A binder for the HTH crp-type domain-containing protein of Listeria booriae has to cover a largely greasy surface while accommodating the polar groups around it. At this site, a helical stretch of the target displays leucine, proline and aromatic side chains along with a few charges, and the neighboring loops add asparagine, serine and threonine. The starting design is a 64-residue minibinder that lays two helices across this surface.

Target sequence: MNIEWRNRTFFGKQALEFSEEDKFFVIKKGIVEVQTKSGSVLTYLGVGDMVIANENLDFFARTALDLEETKIDLPLFPGYYDALLVERLDEYHYNAEARVSICLKKLAEKFGTNRDGEIQITPIFTQYDIANYCNLKREYISVLLRRMAGRKIIRMKPKPWAVPDMQALEQYISENGY

Starting binder sequence: MIKEIIKTLLDQSIELFKLMKKIAKEKIDKGEELSDEEKEAFKKAEKKIDKIIEFLVEIEKKEQ

The two are predicted to dock like this:
């Protein structure tokens, strides 16, 4: 059973409105941004991820969505804990450069396309999105991305952004981890 | 900021665990039993909640 979402448009993001608070969905197409009620970005969900209606979170469509309603099933919850919650814990141990690099790696893995010998990241993400995800100031993100581009860790021009070598990005993360 | 995010993660983890318990109760009220896979899901969720709590305790100790 499929539900195609047509969200109300508000200032470049479309909030998802759920008819029942206990509904479970699987993303078949598109990207969902997850926020706390205070507006902090927790994560981005993509194809194969679950969306669970929850009064304490806000969900925003970043693209056109295709959501399939699914039955509530206890074995699916550990994966939801991993996707939403546990992955953020590891970032506590990393400096700003590592957190930006991890963010880019996640975006490339989840929303990237292998094309022309590199992984091209879907062009919906901006430097503001990276800053908000990493809890860093926008101008600092600009400096970090420029530095990473100069070291060929990321390619910013021409668009879309790309990761030329995922292995090099992973090595860069380990060099900046603490 | 990062501490605030981790506290939010704990709150969400607890709410998800309450939802899991509600689902399990509904099955038991219908006379059904939880499968081994379903029991394992509870064990995995408890471990993840414990991990979040450990991080918060560690952070709070370092700030004092």
């Amino acid at each position: 059973m499929n539900i195609e979402w047509r969200n109300r448009t508000f200032f470049g993001k479309q909030a998802l409105e759920f008819s029942e608070e206990d509904k479970f969905f699987v993303i078949k197409k598109g990207i969902v941004e997850v926020q706390t009620k205070s507006g902090s970005v927790l994560t981005y969900l993509g194809v194969g991820d679950m969306v669970i209606a929850n009064e304490n979170l806000d969900f925003f469509a970043r693209t056109a969505l295709d959501l399939e309603e699914t039955k509530i099933d206890l074995p699916l919850f550990p994966g939801y804990y991993d996707a939403l919650l546990v992955e953020r814990l590891d970032e506590y141990h990393y400096n700003a450069e590592a957190r930006v690099s991890i963010c880019l790696k996640k975006l490339a893995e989840k929303f990237g396309t292998n094309r022309d010998g590199e992984i091209q990241i879907t062009p919906i993400f901006t430097q503001y999105d990276i800053a908000n995800y990493c809890n860093l100031k926008r101008e600092y993100i600009s400096v970090l991305l420029r530095r990473m581009a100069g070291r060929k860790i990321i390619r910013m021009k021409p668009k879309p952004w790309a990761v030329p070598d995922m292995q090099a990005l992973e090595q860069y993360i380990s060099e900046n981890g603490y | 900021m990062i501490k605030e995010i981790i506290k939010t993660l704990l709150d969400q983890s607890i709410e998800l665990f309450k939802l899991m318990k509600k689902i399990a109760k509904e099955k038991i009220d219908k006379g059904e039993e939880l499968s081994d896979e379903e029991k394992e899901a509870f064990k995995k969720a408890e471990k993840k909640i414990d991990k979040i709590i450990e991080f918060l305790v560690e952070i709070e100790k370092k700030e004092q």

All structures and effects described here are predicted by a model, and none has been tested experimentally.

Round 1 is K62R. If you make this mutation in the starting design, predicted binding to the target stays about where it is. K62 sits near the end of the binder's second helix and has no lasting contact with the target, and arginine only grazes the target's H93. Exchanging one long, positive side chain for another at the fringe of the site probably changes too little to matter. The starting design remains the running best.

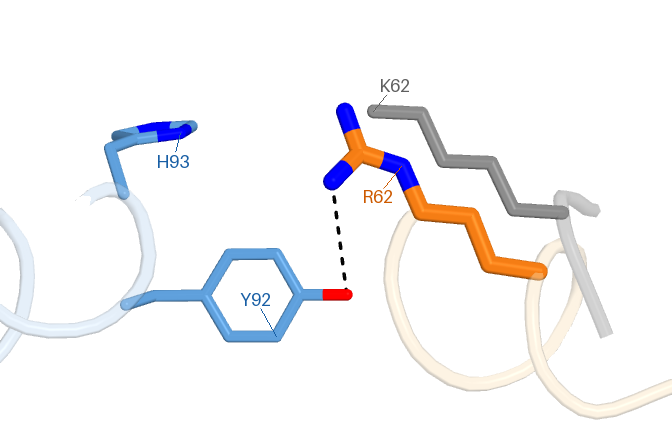
K62R beside target residues Y92 and H93, with the old side chain in gray, the new one in orange and the target's residues in blue. Only one of the repeated predictions is pictured each time, with dashes for its possible hydrogen bonds; the text goes by what most predictions agree on, which may be fewer bonds.

Round 2 tries I59A; binding holds roughly steady, per the model. In the second helix, I59 rests against the target's Y92, and alanine is too short to keep that contact. The binder's F55 now meets Y92, which may make up for the loss. The mutation is not kept.

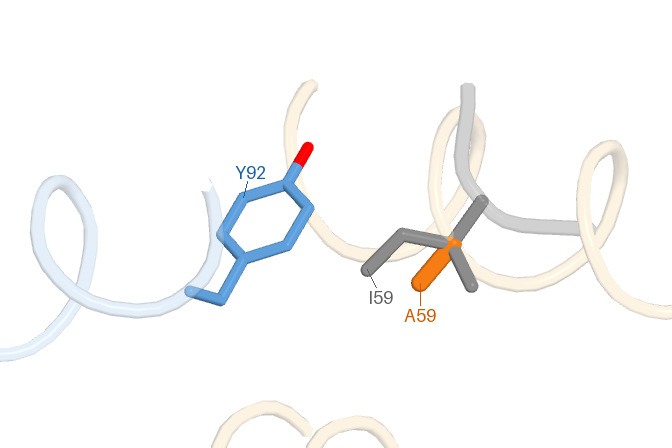
I59A and the target's Y92.

Once I2V is introduced in round 3, the predicted interaction persists essentially unaltered. I2, at the beginning of the first helix, also leans on the target's Y92. Valine is one carbon smaller but still branched and nonpolar, and it reaches the same residue, so the extra carbon seems dispensable. The running best retains isoleucine.

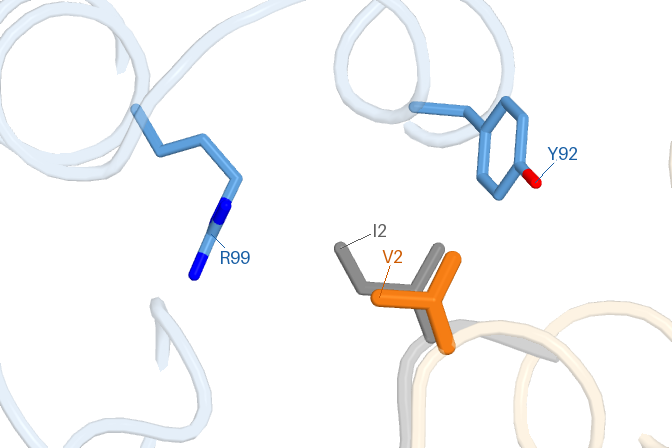
I2V with target residues Y92 and R99.

With A24P in round 4, the binder is predicted to hold the target less firmly. A24 lies in the first helix and only brushes the target's L74. The variant cannot be placed on the target with confidence, so there are no reliable new contacts to interpret. Proline lacks the backbone NH that a helical hydrogen bond needs, which makes a disturbed helix a plausible cause. Alanine stays.

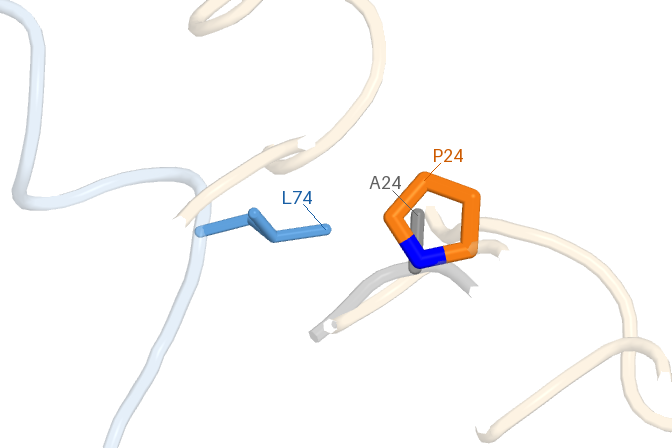
A24P near the target's L74, with the variant laid onto the earlier design's pose.

Round 5 is I59M. If you put methionine at this second-helix position, modelled binding stays about level. The isoleucine's contact with the target's Y92 disappears, and the more flexible methionine finds no settled partner. Together with the alanine result, this suggests that position 59 contributes little, even though its original side chain touches the target. The starting design is still the running best.

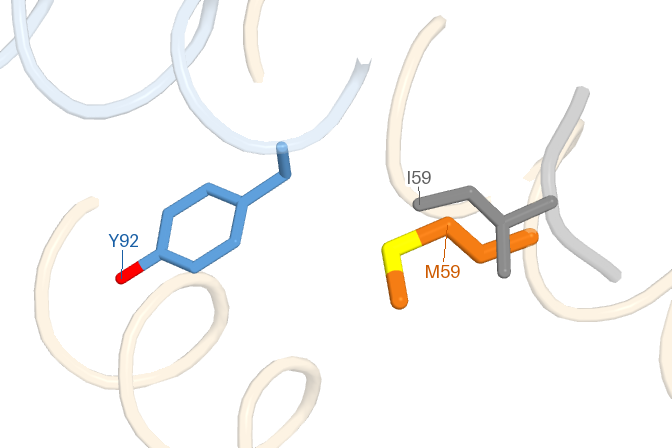
I59M next to the target's Y92.

Round 6 tries Q12T; binding rises sharply, per the model. In the first helix, Q12 forms a hydrogen bond with the target's N54 and lies against its L57. Threonine gives up the hydrogen bond, keeps L57 and adds the target's L85. Nearby, the binder's I5 gains contact with the target's S40, and the binder's L9 with the target's L42.

A compact side chain bearing a methyl group probably suits the space between these leucines better than a long amide does, and may let the helix seat more closely. An interface hydrogen bond can be worth little, since both partners must shed water to form it. The Q12T design becomes the running best.

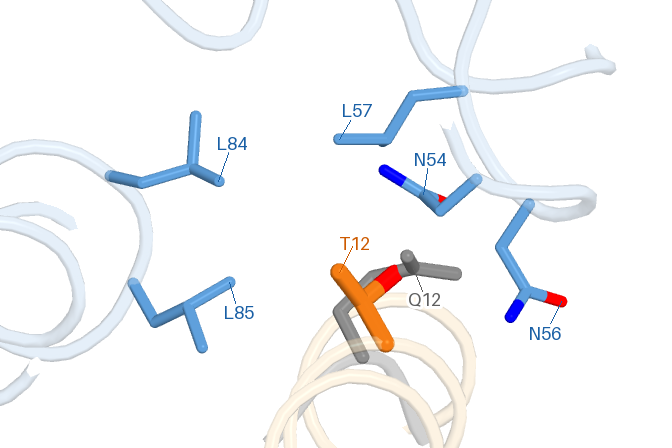
Q12T among target residues N54, N56, L57, L84 and L85.

Once L16I is introduced in round 7, the computed interaction is much the same as in the running best. L16, in the middle of the first helix, sits against the target's I52, Y80 and Y81. Isoleucine keeps the tyrosines and trades the target's I52 for its F77, while the binder's own I52 loses touch with the target's L85. This nonpolar patch appears to accept either isomer, and leucine is retained.

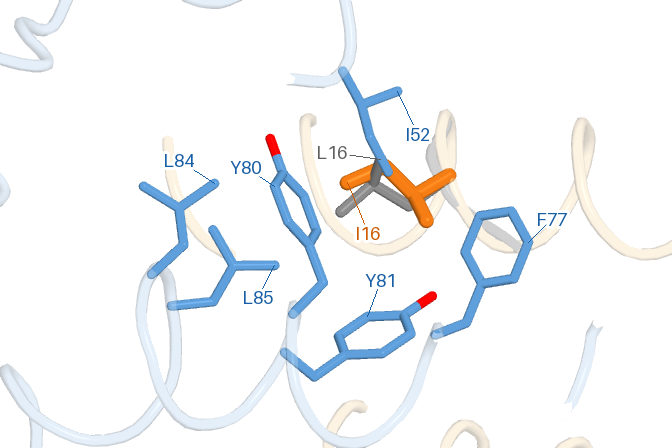
L16I with target residues including I52, F77, Y80 and Y81.

With M1L in round 8, the binder is expected to hold the target about as firmly as before. In the running best, M1 lies in the loop ahead of the first helix and only skims the target's N135. Leucine makes fuller contact, but a nonpolar group at the chain's end probably gains little from meeting a polar loop residue. The mutation is set aside.

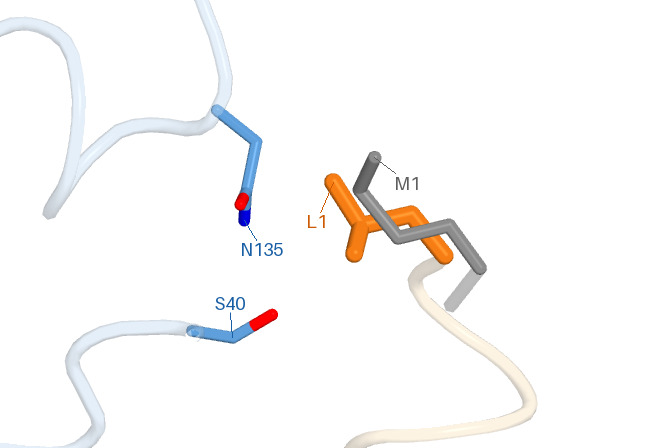
M1L near target residues S40 and N135.

Round 9 is A45V. If you make this mutation in the second helix, predicted binding goes up. Alanine touches only the target's Y81, whereas valine also reaches its F77 and P78. The added methyl groups appear to fill spare room among these rings, burying nonpolar surface with a side chain that has little flexibility to lose. A45V joins Q12T in the running best.

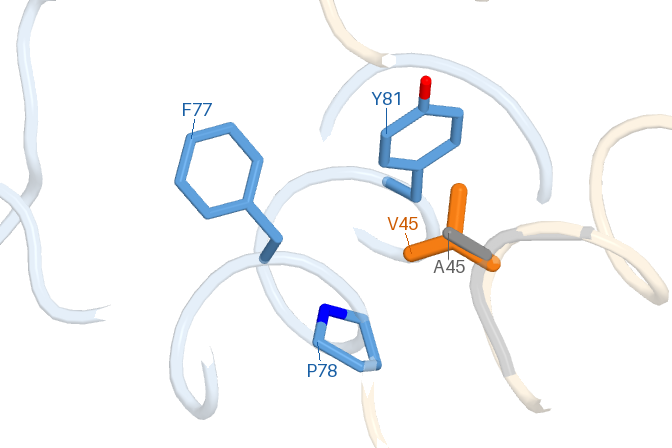
A45V with target residues F77, P78 and Y81.

Round 10 tries A41F; binding drops steeply, per the model. A41 lies one helical turn before the binder's V45 and rests on the target's P78. Phenylalanine extends that contact to the target's L74 and P75, and a salt bridge appears between the binder's K27 and the target's D73. However, the binder's E15 loses its contact with the target's N54 and its hydrogen bond to the target's E55 backbone, and the binder's L16 parts from the target's I52.

The ring may act as a wedge, making local contacts while shifting the first helix out of place. The running best keeps A41.

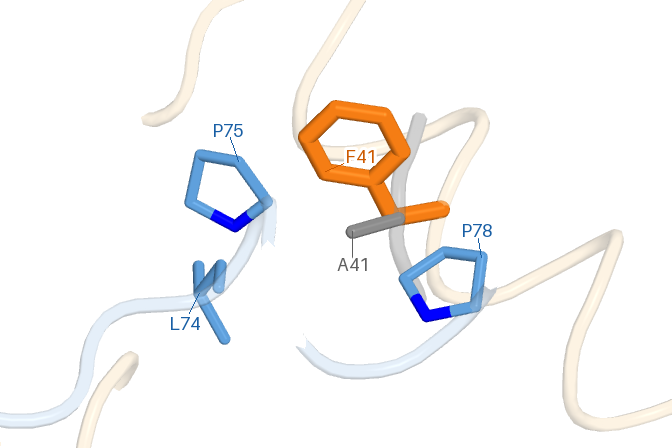
A41F beside target residues L74, P75 and P78.

Once S13F is introduced in round 11, the predicted interaction weakens. S13, in the first helix, lies against the target's Y81 and shares a backbone hydrogen bond with it. Phenylalanine preserves both features and also reaches the target's L84 and L85. The binder's E4 gains a hydrogen bond to the target's S40, and the binder's I6 and L9 meet the target's R88 and L84, respectively.

Against these gains, the binder's T12 loses the target's L85, and the binder's K48 no longer lies against the target's D82 and V86. The bulky ring seems to displace packing that is worth more than what it adds, so serine stays.

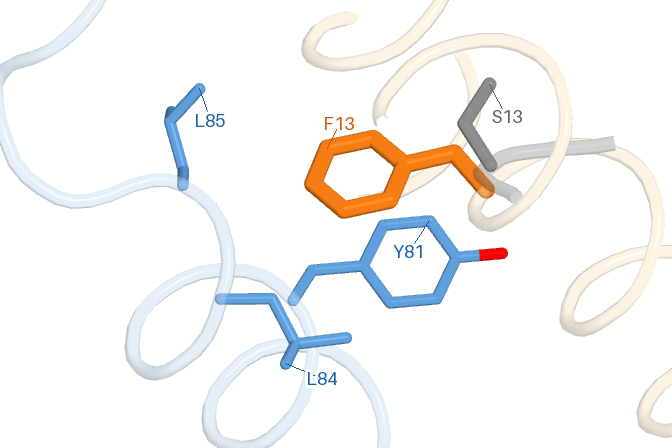
S13F with target residues Y81, L84 and L85.

With T12N in round 12, the binder is predicted to hold the target far less firmly. Asparagine returns to the pattern of the original glutamine, with a hydrogen bond to the target's N54 and contact with its L57 but not its L85. The binder's E15 also comes away from the target's N54 and E55, losing its hydrogen bond to the E55 backbone. Since a shorter amide also fares poorly, threonine's advantage probably involves its branched, partly nonpolar shape as well as its size. T12 is kept.

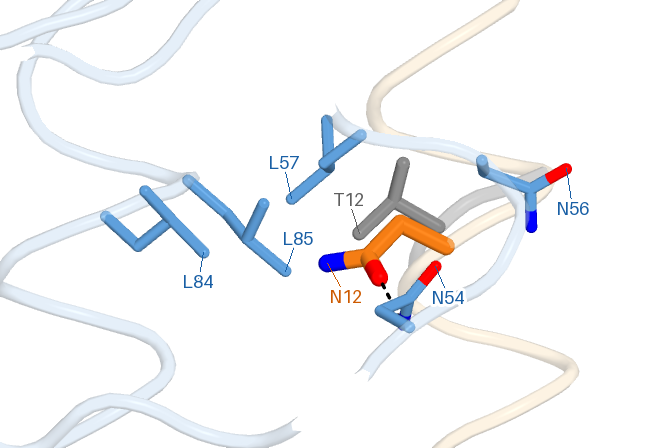
T12N among target residues N54, N56, L57, L84 and L85.

Round 13 is L9M. If you make this mutation in the first helix, computed binding goes up. Leucine contacts the target's L42 and L85; methionine keeps both and extends to its R88 and L89. The binder's K51 also gains contact with L89. A longer, unbranched side chain can plausibly thread farther along the target's helix, where even arginine offers a hydrocarbon stem to lie against. L9M is carried forward with Q12T and A45V.

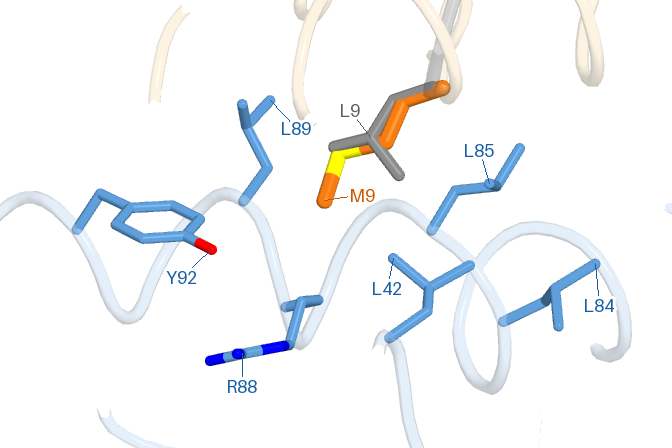
L9M with target residues including L42, L85, R88 and L89.

Round 14 tries T12R; binding falls a long way, per the model. Arginine keeps threonine's contacts with the target's L57 and L85, adds the target's I52 and N54, and forms a hydrogen bond to the backbone of that I52. The binder's own I52 picks up the target's L89. Meanwhile, the binder's D11 loses its backbone hydrogen bond with the target's N56, and the binder's E15 again lets go of the target's N54 and E55 backbone.

Touching L85 is evidently not sufficient. A large, charged side chain probably crowds this space and unsettles the neighboring contacts with the target's loop. The running best keeps threonine.

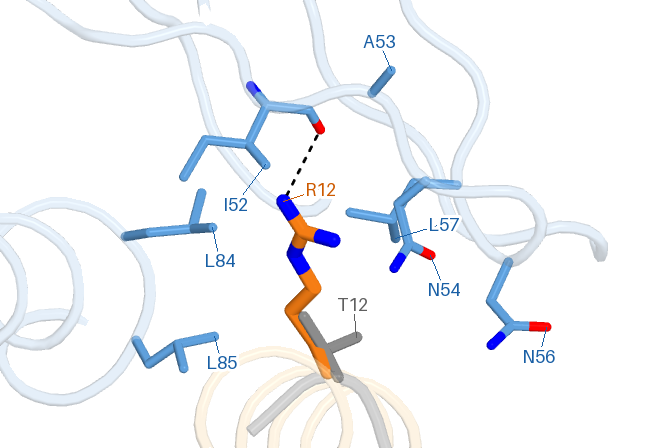
T12R with target residues including I52, N54, N56, L57 and L85.

Once K48Y is introduced in round 15, the modelled interaction weakens. From the second helix, K48 stretches along the target's P78, Y81, D82 and V86 and forms a salt bridge with D82. Tyrosine touches the same residues but has no positive charge to pair with the aspartate. The missing salt bridge is the likeliest cause, although the binder's I52 also loses contact with the target's L85. Lysine is retained.

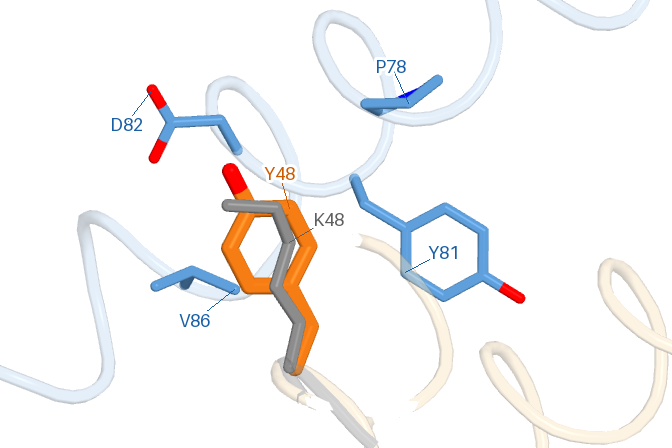
K48Y beside target residues P78, Y81, D82 and V86.

With D11N in round 16, the binder is predicted to hold the target about as firmly as the running best does. D11, in the first helix, shares a backbone hydrogen bond with the target's N56, while the new asparagine makes only glancing contact there. The contacts do not explain why this loss costs so little. The mutation is not adopted.

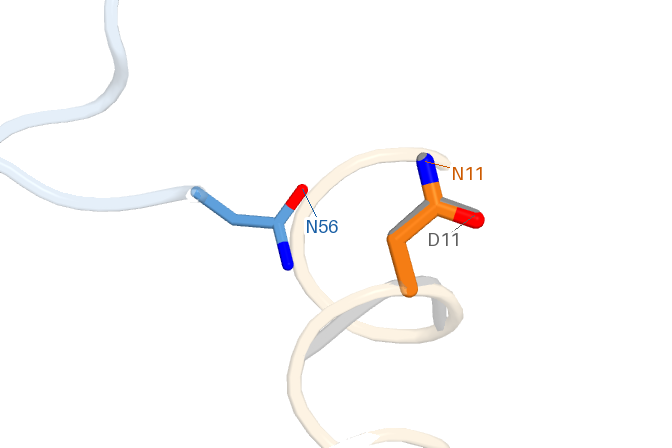
D11N and the target's N56.

The best design overall carries L9M, Q12T and A45V. It is predicted to bind far better than the starting design, and its interface is modelled with confidence.

Final binder sequence: MIKEIIKTMLDTSIELFKLMKKIAKEKIDKGEELSDEEKEAFKKVEKKIDKIIEFLVEIEKKEQ

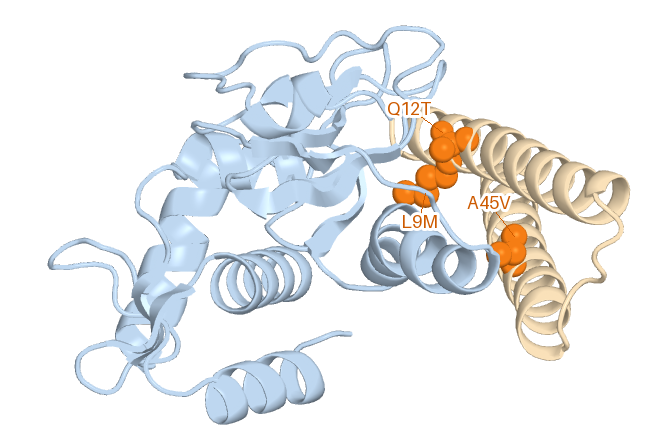
The whole final complex, with the target in pale blue, the binder in pale orange and the side chains changed by L9M, Q12T and A45V as orange spheres.

The predictions favor a binder that covers the target's helical stretch from L74 to H93 with nonpolar side chains sized to the available room. On the binder, that means flexible methionine at position 9, compact threonine at 12, leucine or isoleucine at 16, and valine at 45. The binder's I6, L19, M20, I23 and F55 extend this surface, though their individual contributions are untested. Among the polar contacts, the predictions favor lysine at binder position 48, opposite the target's D82, and a pose that keeps the binder's E15 against the target's loop at N54 and E55.

Binder positions 1, 2, 11, 59 and 62 are indifferent to the substitutions tried. The predictions disfavor amides or arginine at 12, phenylalanine in place of the small residues at 13 and 41, tyrosine at 48, and proline within the helix at 24. At this site, a larger side chain appears to improve predicted binding only when it adds contact without dislodging the rest of the interface.